Interviewer: What is the target, and where is its site?

Designer: It is an HTH hxlR-type domain-containing protein from Pyramidobacter. The site combines largely hydrophobic helical surfaces with neighbouring loops.

Interviewer: The target sequence is MIPEDFAEKITFNRTWDLLSHRWKFYVVYLLGERPLRFGELRRLCAAVSRVTLTGYLRQLEQEGFISCHKLSEPALFAEYALTDLGRSALPLVRQLIAWGDEAD

The starting binder is LSEQQQRILQEVKAKYDEFKRRARGRSAREVDRLGEEAAREIARLVSQADDPLFAALLFSQAMYKIAAYVERARRREEAEGGGSSN

Predicted structure:
């Protein structure tokens, strides 16, 4: 049984954070290869709803890991790319993705 | 990764592997209990990290792996023990 103070601190956020952080890991991992548009991220993260993906991108942007650049004319798209901070986290993210993929 | 982060990452991986080893062949209830113990131990390890982002990301991934293992153990028990006669 998880200790009471431990459970209280992370029970609600643990479930949400686990799901959120996993897809946030994957978004950072994907952007490590190259900048991607929202539609490309939607396709690569097909299991995640549009609203949820938008929330992850907003959180990553607020935390300083990614940036959103409006493409200049004639493109009306926005592109997401890793910031320097996001790129510095990439080695950890790669390790965690690889660990998550290990067969049990 | 810094030297501290690498050591904590390896220790967390080792705790997860120990959990798997202890959980092999156990009932789903026992696997769940062992998972809770592993989660507590891992929380203590990640709390040693100086970088709270590192701690949060590593903990999240570890909890996901434990939860997935517990779910697979439950499915396996249902297939082998609870559903022996279809």
């Amino acid at each position: 049984m998880i200790p009471e103070d431990f459970a209280e601190k992370i029970t609600f956020n643990r479930t949400w954070d686990l799901l959120s952080h996993r897809w946030k890991f994957y978004v950072v991992y994907l952007l490590g290869e190259r900048p991607l548009r929202f539609g490309e991220l939607r396709r690569l993260c097909a299991a995640v709803s549009r609203v949820t993906l938008t929330g992850y991108l907003r959180q990553l942007e607020q935390e300083g890991f990614i940036s959103c650049h409006k493409l200049s004319e004639p493109a009306l798209f926005a592109e997401y790319a890793l910031t320097d901070l996001g790129r510095s986290a990439l080695p950890l993210v790669r390790q965690l993705i690889a660990w998550g993929d290990e067969a049990d | 990764l810094s030297e501290q982060q690498q050591r904590i990452l390896q220790e967390v991986k080792a705790k997860y592997d120990e959990f798997k080893r202890r959980a092999r062949g156990r009932s789903a209830r026992e696997v769940d209990r062992l998972g809770e113990e592993a989660a507590r131990e891992i929380a203590r390890l990640v709390s040693q990290a100086d970088d709270p982002l590192f701690a949060a990301l590593l903990f999240s991934q570890a909890m996901y792996k434990i939860a997935a293992y517990v779910e697979r153990a439950r499915r396996r028990e249902e297939a082998e023990g609870g559903g022996s006669s279809n």

How are mutations judged?

Designer: Structures and outcomes are computed, with a model's interface score deciding each effect and nothing measured in a lab. Each design mutates the parent sequence, the best binder so far, and replaces it only if superior.

Interviewer: What does F54I+A55L do in binder helix 3?

Designer: Phe54 rests on target Leu92, while Ala55 has no steady partner. Computed binding goes up, and both mutations are kept. Ile54 retains Leu92 and Leu55 reaches target Ile2, so either a better fit or added hydrophobic contact may help.

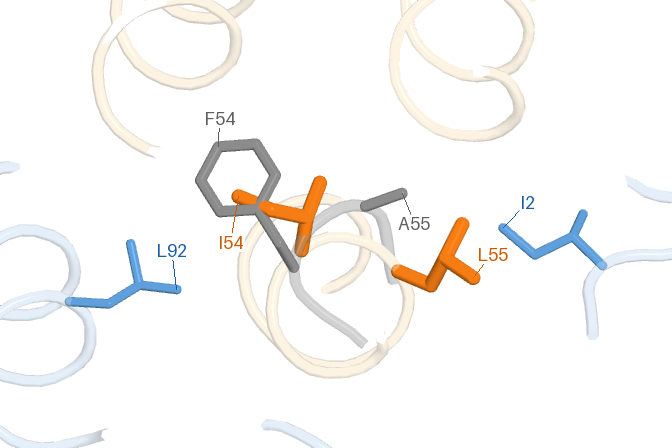
F54I+A55L, with old side chains gray, new ones orange, and target Ile2 and Leu92 blue. The close-ups each come from a single predicted structure, whose polar contacts are dashed; the text goes by what most predictions agree on, which may be fewer bonds.

Interviewer: And E36V+L58K?

Designer: Glu36, in helix 2, touches target Phe12; Leu58, in helix 3, touches target Leu96. The modelled interface deteriorates sharply, leaving no reliable pose. Burying lysine's charge against leucine is a plausible cause.

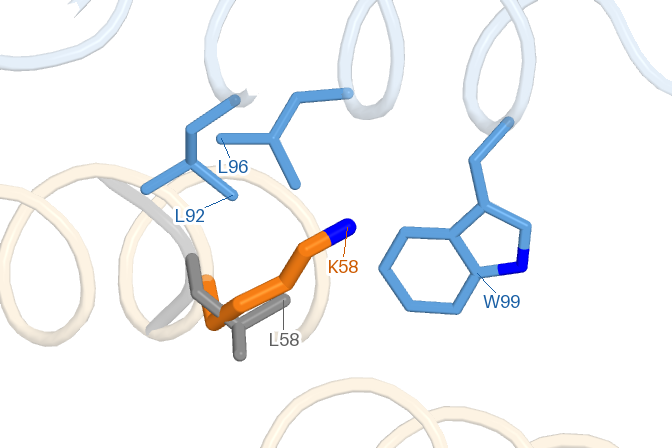
L58K laid onto the earlier pose, beside target Leu92, Leu96 and Trp99.

Interviewer: What about L9M+L57I?

Designer: Leu9, in helix 1, meets target Gln95, and Leu57, in helix 3, meets target Phe25. Computed binding goes far down, and the binder's placement becomes uncertain. Both replacements are hydrophobic, suggesting that shape matters.

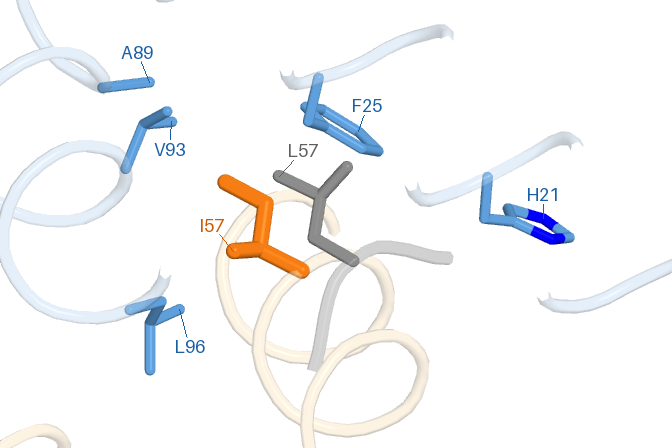
L57I near target Phe25, Ala89 and Leu96.

Interviewer: How does Q61L+R72M fare?

Designer: In helix 3, Gln61 hydrogen-bonds to target Arg22 and the Leu96 backbone and touches Trp99; Arg72 forms a salt bridge with target Asp104. The design is predicted to bind more weakly, without a dependable pose. Neither new side chain can make those polar bonds, which may contribute.

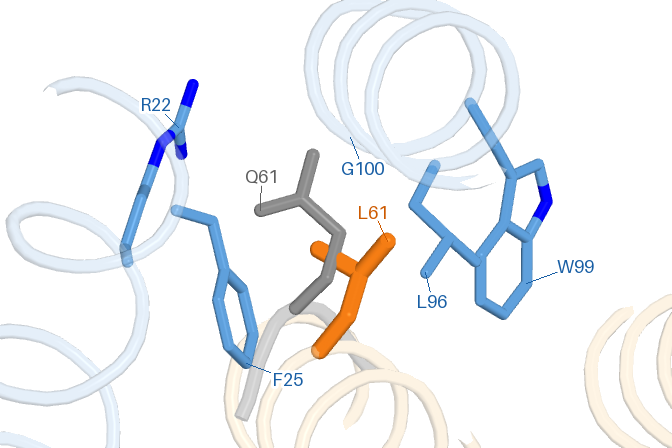
Q61L among target Arg22, Leu96 and Trp99.

Interviewer: What happens with L9Q+L53A?

Designer: Leu9 lies against target Gln95, and Leu53, in helix 3, against target Phe65 and Ala89. This design is far inferior by the score, and its docking is unresolved. Both mutations remove hydrophobic surface, a likely cost.

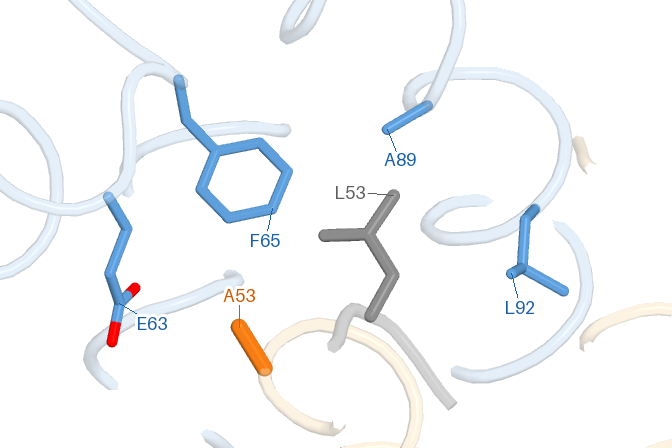
L53A beside target Phe65, Ala89 and Leu92.

Interviewer: And E36Q+Q61F?

Designer: Glu36 touches target Phe12, while Gln61 engages target Arg22, Leu96 and Trp99. The modelled interface improves, making this the parent sequence. Gln36 has no steady contact, but Phe61 nestles among target Phe25, Leu96, Trp99 and Gly100, and binder Lys13 gains a salt bridge to target Glu102. A broad aromatic ring may repay the lost hydrogen bonds where leucine could not.

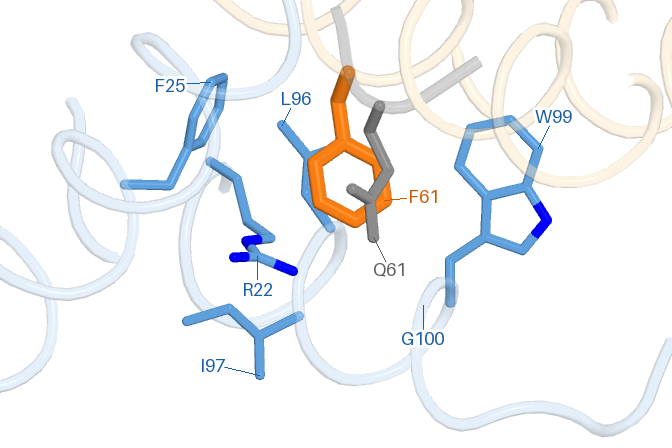
Q61F among target Phe25, Leu96, Trp99 and Gly100.

Interviewer: What of L53F+Y64R?

Designer: Leu53 contacts target Phe65 and Ala89; Tyr64, along the same helix, contacts target Leu18 and Arg22. Computed binding goes down steeply. The pose shifts, Phe53 keeps only Phe65, and Arg64 sits close to Arg22. Repulsion between the arginines, or excess bulk at 53, could be responsible.

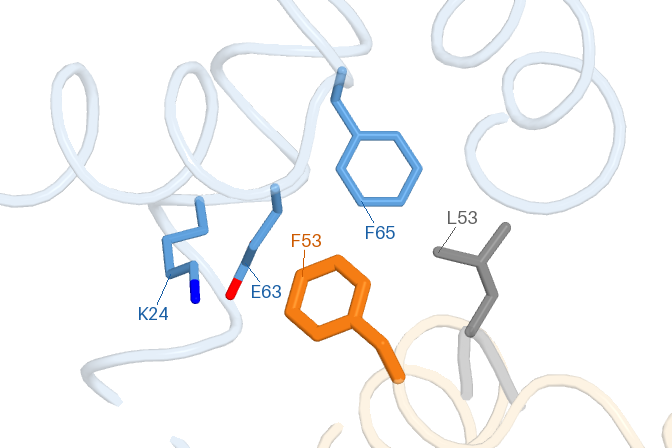
L53F near target Glu63 and Phe65, with the old binder laid onto the new pose.

Interviewer: How about L53I+R72N?

Designer: Leu53 has those same partners, and Arg72 pairs with target Asp104. Computed binding is essentially unchanged, so the parent sequence stays. Asn72 loses the bridge, Ile53 moves to target Leu85, and binder Ile54 gains target Leu85, Ser88 and Ala89. Gains and losses may cancel.

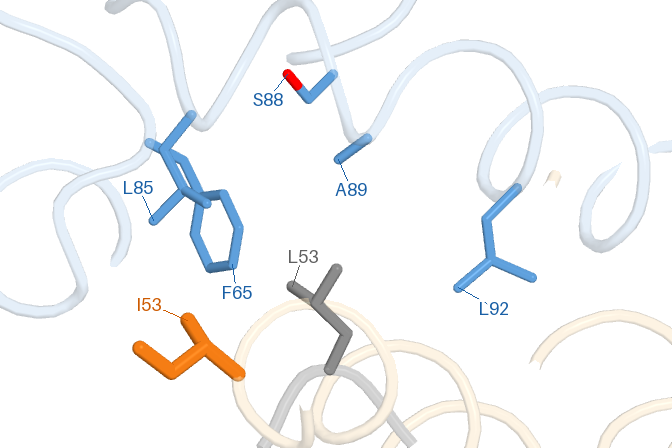
L53I beside target Phe65, Leu85 and Ala89.

Interviewer: What does R44M+L57A do?

Designer: Arg44, in helix 2, has no steady partner; Leu57 touches target Phe25 and Leu92. The design is predicted to bind much more weakly. Met44 stays uninvolved, while Ala57 keeps Phe25 but loses Leu92, probably because alanine is too short to span both.

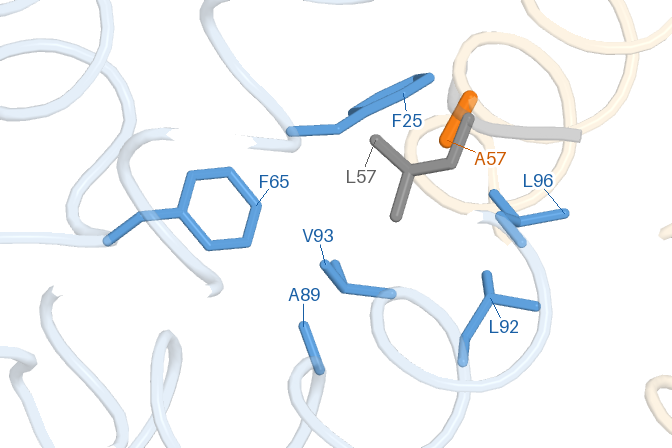
L57A near target Phe25 and Leu92.

Interviewer: And L55A+S60E, both in helix 3?

Designer: Leu55 by now lacks a steady contact, and Ser60 only grazes target Leu18 and Phe25. The design is superior by the score, and both mutations carry forward. In a shifted pose, Glu60 lies against target His21 and Phe25, and binder Gln6 hydrogen-bonds to target Gln95. The longer side chain at 60 may fill space that serine leaves open.

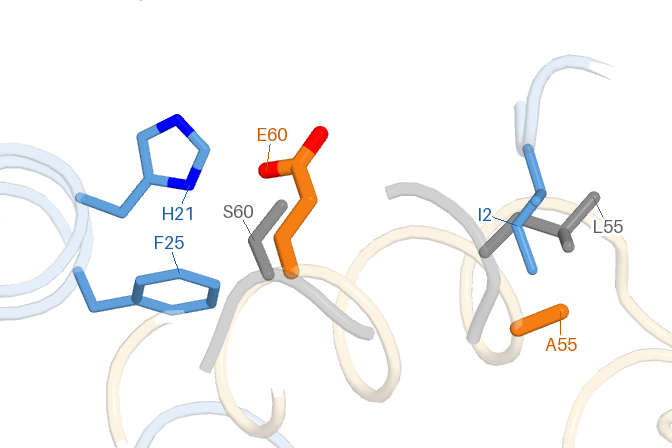
L55A+S60E with target Ile2, His21 and Phe25.

Interviewer: How does D32R+F61Y compare?

Designer: Asp32, in helix 2, touches target Phe12 and hydrogen-bonds to the backbone of Phe12 and Asn13. Phe61 sits among target Phe25, Leu96, Trp99 and Gly100. The modelled interface deteriorates. Tyr61 keeps those neighbours and adds a hydrogen bond to the Leu96 backbone, but Arg32 lets go of the target loop, making it the likelier cause.

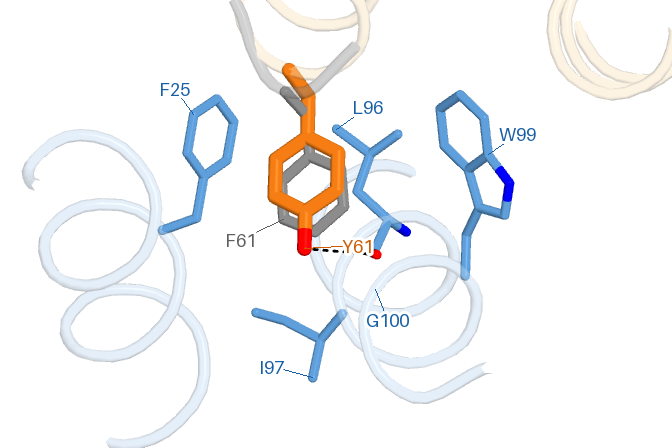
F61Y among target Phe25, Leu96 and Trp99.

Interviewer: What about V12I+L58I?

Designer: Val12, in binder helix 1, rests on target Trp99; Leu58 just brushes target Leu92 and Leu96. Computed binding goes down. Ile58 meets Leu92, but Ile12 hardly reaches Trp99, and binder Lys13 loses its salt bridge. The altered shapes may disturb how helix 1 sits.

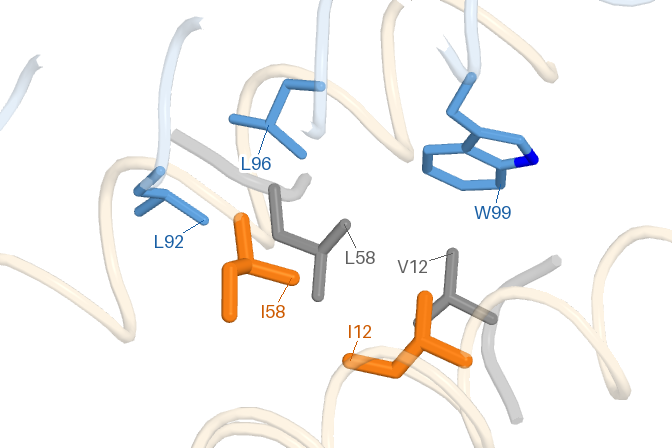
V12I+L58I beside target Leu92, Leu96 and Trp99.

Interviewer: And R26K+A73V?

Designer: Neither Arg26, in a loop, nor Ala73, in helix 3, steadily touches the target. The design is about level by the score and is not kept. The replacements make no steady contact either, which probably explains it.

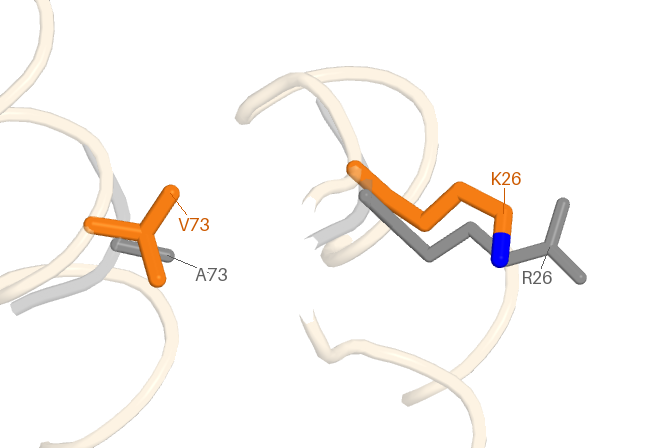
R26K+A73V, with no target residue close enough to draw.

Interviewer: What comes of D32F+L57V?

Designer: Asp32 holds target Phe12 and Asn13, while Leu57 touches target Phe25, Ala89 and Leu92. The result is inferior by the score. Phe32 lies on target Ile10, Thr11 and Phe12 without hydrogen bonds, and Val57 trades Ala89 for target Phe65. Lost polar bonds or valine's shorter reach may outweigh the new packing.

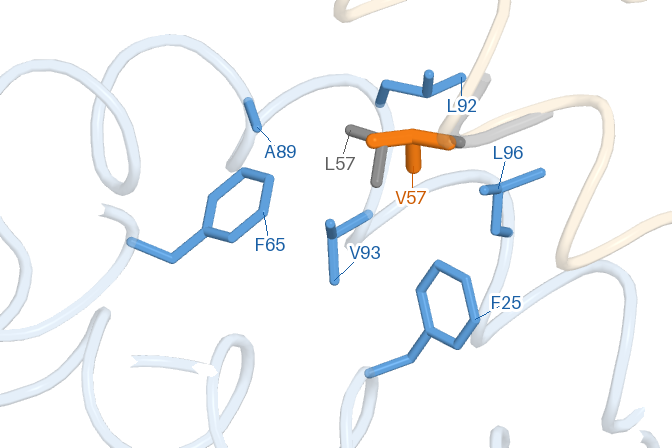
L57V near target Phe25, Phe65, Ala89 and Leu92.

Interviewer: How about D32N+E60L?

Designer: Asp32 bonds to that same loop, and Glu60 touches target His21 and Phe25. The design is predicted to bind more tightly and becomes the parent sequence. Asn32 hydrogen-bonds to Asn13 and the Phe12 backbone, while Leu60 rests on Phe25. Asparagine seems to preserve the grip on the loop, and leucine may suit an aromatic neighbour better than glutamate does.

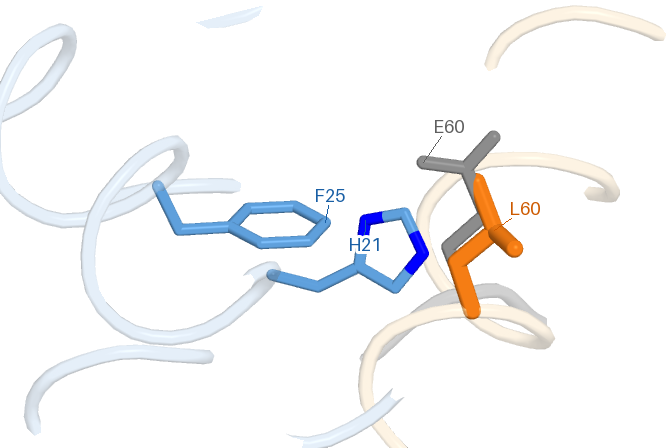
E60L beside target His21 and Phe25.

Interviewer: And L9T+F61M?

Designer: Leu9 meets target Gln95; Phe61 meets target Arg22, Phe25, Leu96, Trp99 and Gly100. The modelled interface deteriorates greatly, with no trustworthy placement. Flexible methionine may substitute poorly for a flat ring, though every design replacing Leu9 also fares badly.

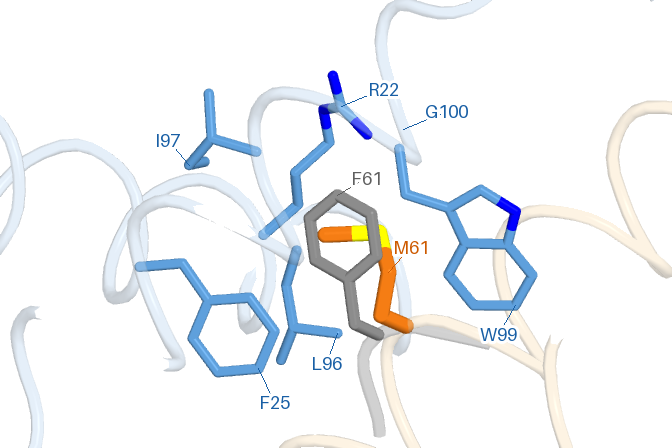
F61M among target Arg22, Phe25, Leu96 and Trp99.

Interviewer: Which design is best overall?

Designer: The one carrying D32N+E36Q+F54I+S60L+Q61F relative to the start. Its computed binding is far higher, and its predicted interface is confident.

Its sequence is LSEQQQRILQEVKAKYDEFKRRARGRSAREVNRLGQEAAREIARLVSQADDPLIAALLFLFAMYKIAAYVERARRREEAEGGGSSN

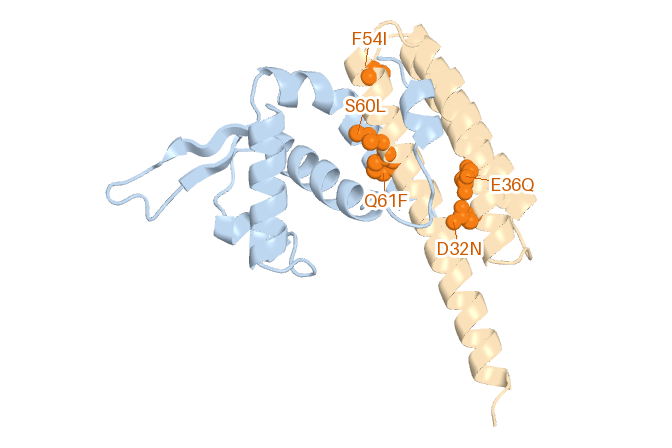
The final complex, with the target pale blue, the binder pale orange, and side chains differing from the start as orange spheres.

Interviewer: What does this target want from a binder?

Designer: Mutations come in pairs here, so individual preferences are inferences. The predictions favor a hydrophobic face on binder helix 3: phenylalanine at 61 among target Phe25, Leu96 and Trp99, leucine at 57 and 60 against Phe25, isoleucine at 54 on target Leu92, and leucine or isoleucine at 53.

Around that face, they favor a small hydrogen-bonding residue such as asparagine at binder position 32, facing the target's Phe12 loop. They also favor keeping binder Leu58, along with Leu9 and Val12 against target Gln95 and Trp99. Binder Lys13, Lys20, Lys65 and Arg72 complement the target's acidic end, though Arg72 may be dispensable.

The predictions disfavor positive charge at binder positions 58 and 64, bulky residues at 32, alanine or phenylalanine at 53, and shortening or reshaping the leucines at 9 and 57.